Client: Which surface of the target, a DUF5675 domain-containing protein, does this nanobody cover?

Consultant: It covers two short stretches of strand and the neighbouring loops, where aromatic and charged side chains mix. Every structure and binding outcome here is computed, not measured.

Client: The target sequence is: MNVLLQRTYYKEGTNSALFYNGQFLGFAIELPWLNNERNVSCIPEGEYELKARYSVKFKHHLHLTNVEERSLILLHPANNAKRELRGCIAPVTKLTGIGKGAYSKPLFQKLVSLCYQAFDRNENVLLTIKY

The starting nanobody, numbered sequentially rather than by an antibody scheme, is: QVQLVESGGGLVQPGGSLRLSCAASGIAIGGRPPGWYRQAPGKQRELVARSYSKGDEDYADSVKGRFTISRDNDKSTVYLQMNSLKPEDTAVYYCNINAYVAETGLFRSSWGQGTQVTVSS

In CDR2, binder Y52 rests against target Y10 and K11 and hydrogen-bonds to the backbone of target W33. What does Y52F do?

Consultant: The predicted effect is negative. The ring keeps both neighbours, but the W33 bond goes with the hydroxyl, and binder S53 loses its bonds to target Y9. The hydroxyl probably helps position the loop.

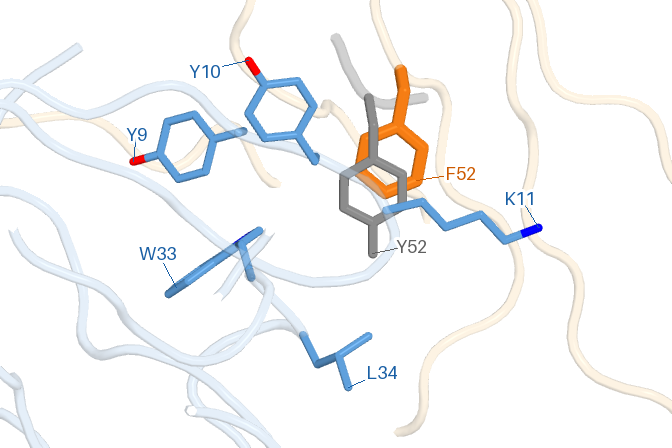
Y52F is shown near target Y9, Y10, K11 and W33, with the old side chain gray, the new one orange and the target blue. Dashes in these pictures mark polar contacts in a single prediction; the discussion ignores those that don't recur across predictions.

Client: What about R50K+Y52R+F107Y? Besides Y52, it replaces R50, which touches target L34, and F107, which lies against target P44 and E45.

Consultant: It is predicted to be severely damaging. No reliable pose emerges, so contacts cannot explain it, and no single change can be blamed.

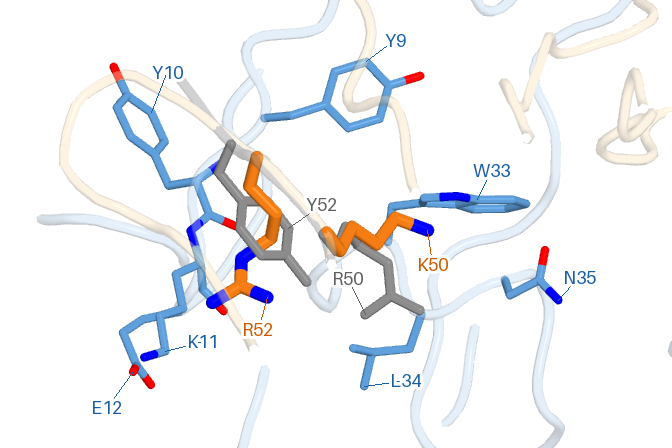
Y52R and R50K are overlaid on the earlier pose near target Y10, K11, W33 and L34.

Client: K54 in CDR2 leans on target Y10. How does K54E fare?

Consultant: This variant is a much better predicted binder and becomes the baseline. E54 keeps the contact and adds a hydrogen bond to Y10, while binder D56 gains one to the backbone of target K11. A carboxylate can accept a bond from tyrosine, and may also suit the nearby lysine.

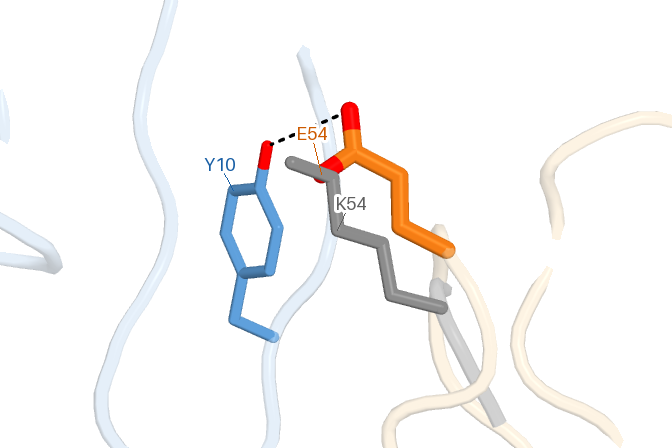
K54E is shown beside target Y10.

Client: Binder Y52 now touches target Y9 as well. What happens with Y52L?

Consultant: The predicted effect is strongly negative. L52 reaches only target K11, and the backbone pairing of binder S53 with target Y9 disappears. Leucine seems too short to span this patch and cannot bond to W33.

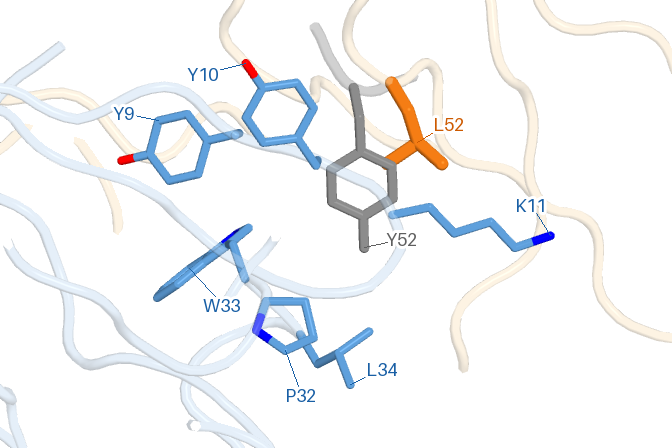
Y52L is shown among target Y9, Y10, K11 and W33.

Client: L106 in CDR3 has no consistent target contact. And L106R?

Consultant: That change is predicted to be advantageous and joins K54E in the baseline. R106 lies along target G46, E47 and Y48 and hydrogen-bonds to the backbones of E47, T65 and N66. Binder G105 also pairs with the E47 backbone. A long hydrogen-bond donor probably exploits carbonyls that leucine cannot.

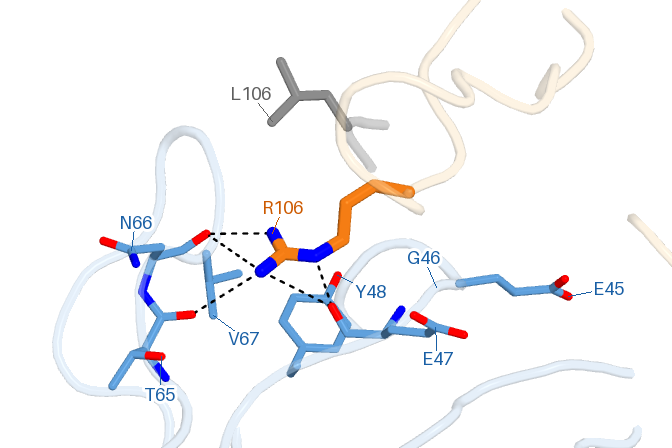
L106R is shown with target G46, E47, Y48, T65 and N66.

Client: In CDR1, R32 touches target Y131 and forms a salt bridge with E45, while P33 sits against target Y9 and W33. Binder R50 now meets W33 too. What of R32K+P33L+R50G?

Consultant: It is expected to be a far weaker binder. Its placement is uncertain, so the cause stays unresolved among the three changes.

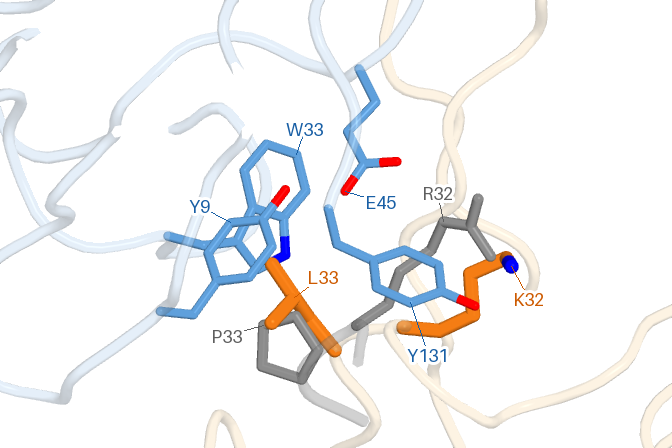
P33L and R32K are overlaid on the earlier pose near target Y9, W33, E45 and Y131.

Client: And R32L alone, at that contact with target E45 and Y131?

Consultant: It is a poorer predicted binder. L32 touches target Y9, W33, P44 and E45, but this apparently does not repay the lost salt bridge and Y131 contact.

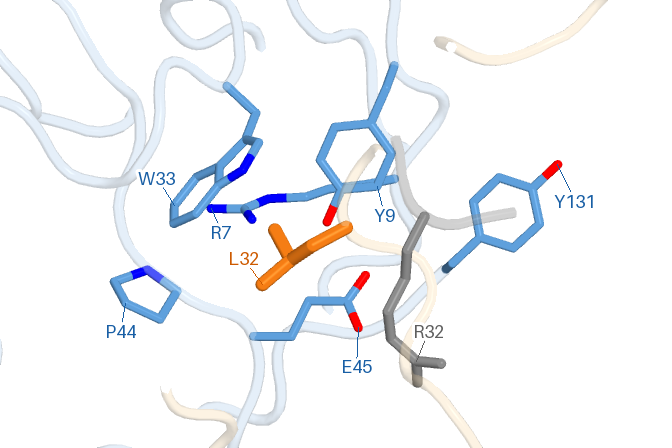
R32L is shown with target Y9, W33, P44, E45 and Y131.

Client: F107 in CDR3 rests on target E45, and their backbones pair. What does F107Y do?

Consultant: It is predicted to be tolerated, with essentially no difference, so the baseline keeps F107. Both interactions persist, and the added hydroxyl appears to find no partner.

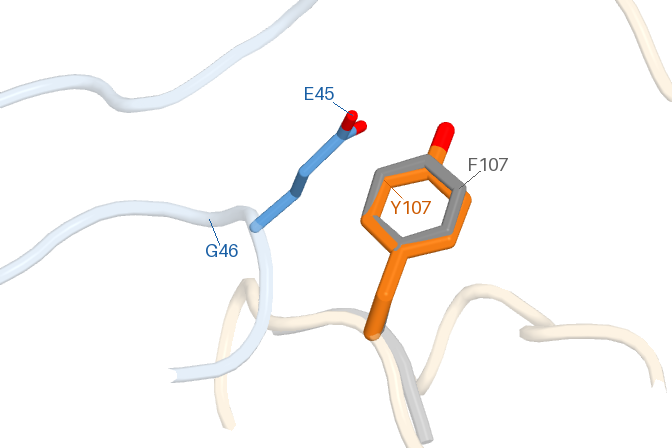
F107Y is shown beside target E45 and G46.

Client: N96 in CDR3 only grazes target N35. What about N96L?

Consultant: The predicted effect is large and negative. L96 still just brushes N35, so local contacts explain little. Elsewhere, binder R32, R50 and R106 lose interactions with target E45, W33 and E47 respectively, suggesting an indirect effect.

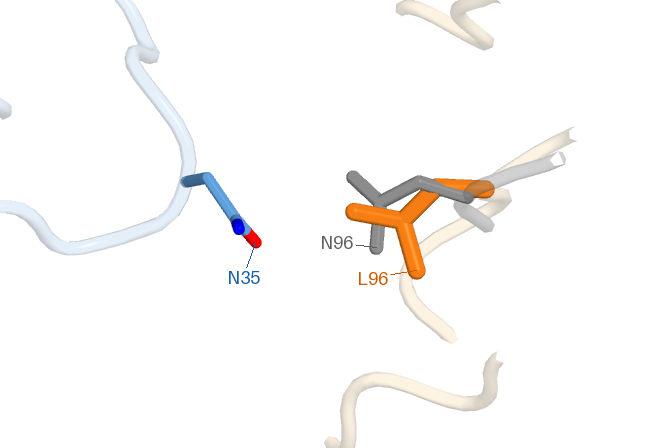
N96L is shown beside target N35.

Client: How about P33I, where the binder's proline meets target Y9 and W33?

Consultant: This is a much poorer predicted binder. I33 touches the same rings, but the pose shifts, and binder R50 leaves W33 for target N35. Proline's compact, rigid ring may set how the nanobody seats.

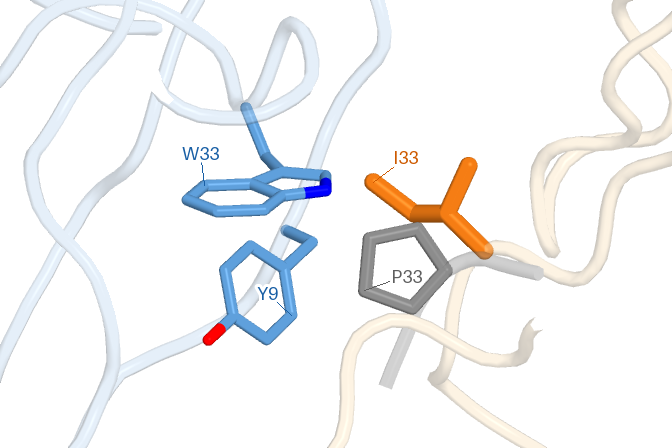
P33I is shown with target Y9 and W33.

Client: What if Y52W replaces the tyrosine spanning target Y9, Y10, K11 and W33?

Consultant: It is predicted to be highly damaging. W52 touches target Y10, K11 and L34, but loses Y9 and the W33 bond, and binder S53 loses its backbone pairing. The larger ring probably displaces the loop.

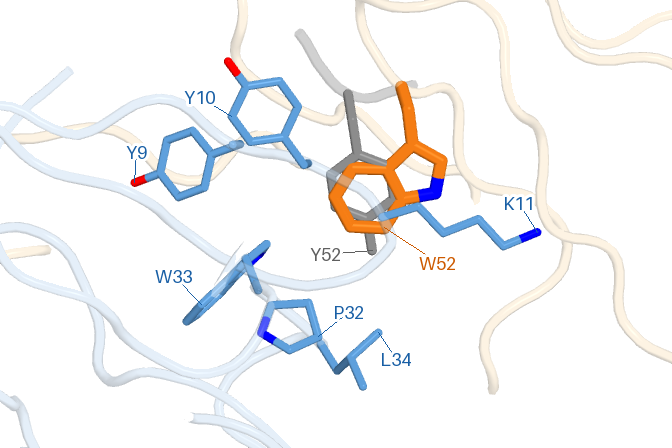
Y52W is shown among target Y9, Y10, K11, W33 and L34.

Client: G30 in CDR1 hardly reaches target Y131. What does G30V give?

Consultant: A weaker binder is expected. V30 does settle against Y131, so contacts do not account for the loss. The loop may need glycine's backbone freedom.

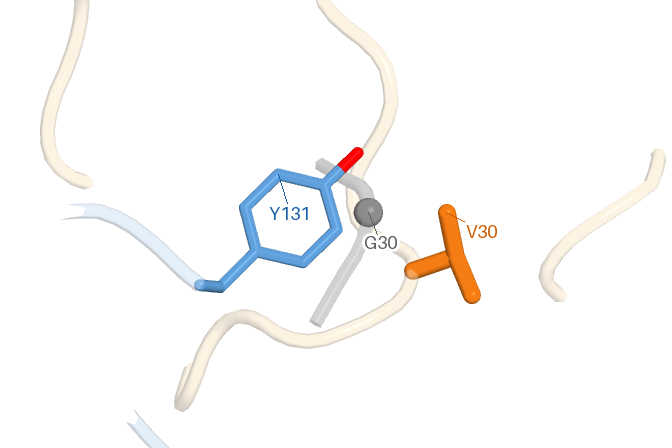
G30V is shown beside target Y131.

Client: Consider Y52M+D56Y+N96L. Binder Y52 spans target Y9 to K11, binder D56 bonds to the K11 backbone, and binder N96 skims target N35.

Consultant: The predicted effect is strongly negative. M52 keeps target Y9 and Y10, and Y56 touches Y10, but both positions lose their hydrogen bonds. L96 still only skims N35. Since N96L is damaging alone, the share of the other changes is unclear.

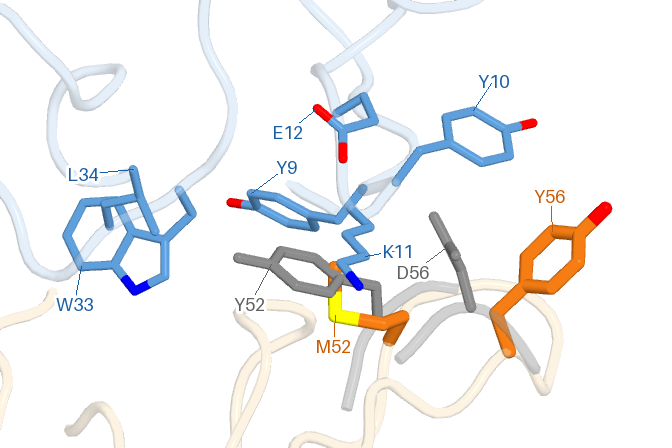
Y52M and D56Y are shown with target Y9, Y10, K11 and W33.

Client: And R32E+Y52R+F107W, which alters two contacts with target E45 and the tyrosine bonded to target W33?

Consultant: It is a far poorer predicted binder. E32 bonds to the E45 backbone but brings like charges together, R52 lacks the W33 bond, and W107 scarcely meets the target. Any of these could contribute.

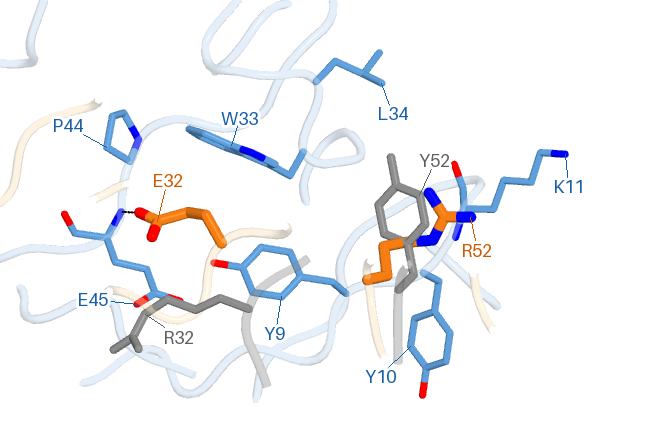
Y52R and R32E are shown with target Y9, Y10, K11, W33 and E45.

Client: Binder D56 both touches target K11 and bonds to its backbone. What about D56L?

Consultant: It is expected to be a much weaker binder. L56 keeps the contact without the bond, and binder Y52 and S53 lose bonds to target W33 and Y9. The aspartate likely supports the wider CDR2 network.

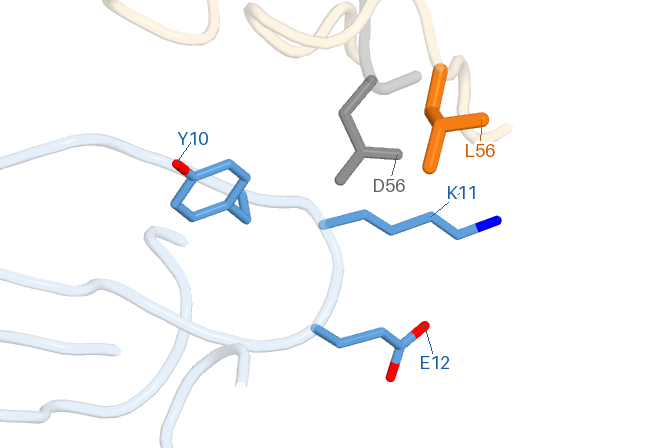
D56L is shown near target Y10, K11 and E12.

Client: How does Y52Q do in the tyrosine's place against target Y9, Y10 and K11?

Consultant: It is predicted to be very damaging. There is no dependable pose to inspect, but hydrogen-bonding ability without the ring seems insufficient.

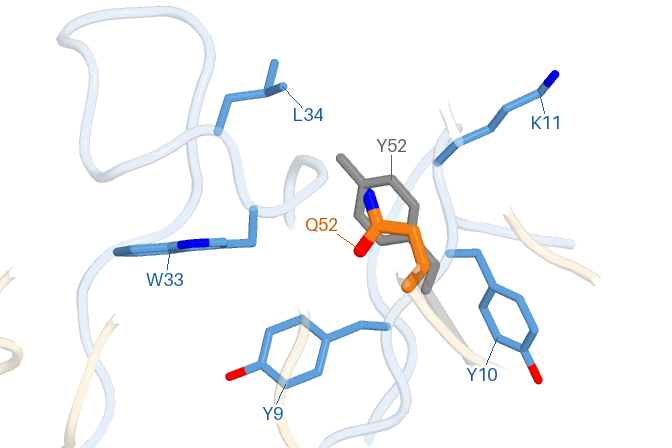
Y52Q is overlaid on the earlier pose near target Y9, Y10, K11 and W33.

Client: What about S53N+N96Q+R106K? Binder S53 bonds to the backbone of target Y9, binder N96 grazes target N35, and binder R106 lies along target G46 to Y48.

Consultant: The predicted effect is positive, and this becomes the baseline. N53 keeps the Y9 bonds and adds packing against target T8 and Y9, while Q96 reaches N35 more fully. K106 touches target G46, Y48 and N66, retaining only the backbone bond to E47. Closer packing may explain the gain, but no change is isolated.

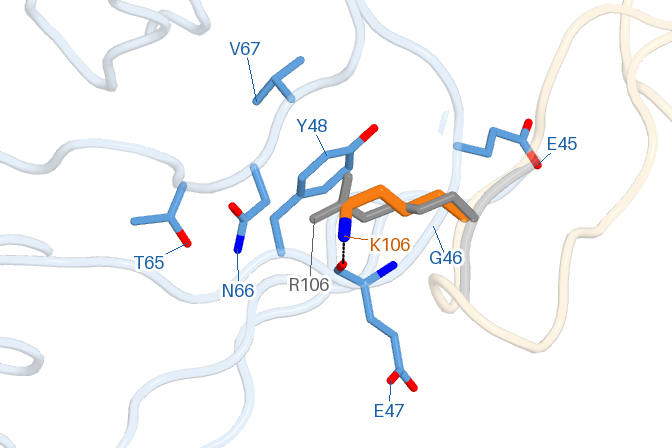
R106K is shown with target G46, E47, Y48 and N66.

Client: Which design is best overall?

Consultant: It is K54E+S53N+N96Q+R106K, with position 106 having begun as leucine. It is a far better predicted binder than the start, with a confidently modelled interface. Its sequence is: QVQLVESGGGLVQPGGSLRLSCAASGIAIGGRPPGWYRQAPGKQRELVARSYNEGDEDYADSVKGRFTISRDNDKSTVYLQMNSLKPEDTAVYYCQINAYVAETGKFRSSWGQGTQVTVSS

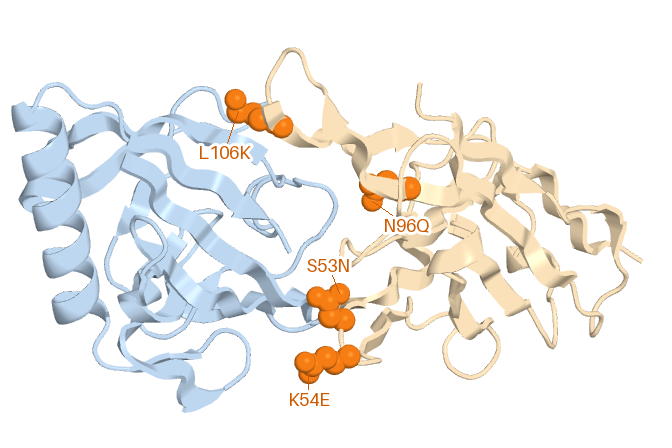
The whole complex is shown with the target pale blue, the binder pale orange and side chains that differ from the start as orange spheres.

Client: So what does this target want from a binder?

Consultant: The predictions favor a hydrogen-bonded CDR2 along target T8 to K11. That means tyrosine at binder position 52, for both ring and hydroxyl, glutamate at 54, aspartate at 56, and a residue at 53 that preserves backbone pairing with target Y9. In CDR1, they favor glycine at 30, arginine at 32 opposite target E45, and proline at 33 against target Y9 and W33.

In CDR3, they favor a long, positive side chain at 106 and backbone pairing with target E45 and E47. Phenylalanine or tyrosine serves at binder position 107, and an amide suits 96 better than leucine. They argue against replacing Y52, enlarging G30 or P33, or trading the polar R32, D56 or N96 for leucine, even where that adds contacts.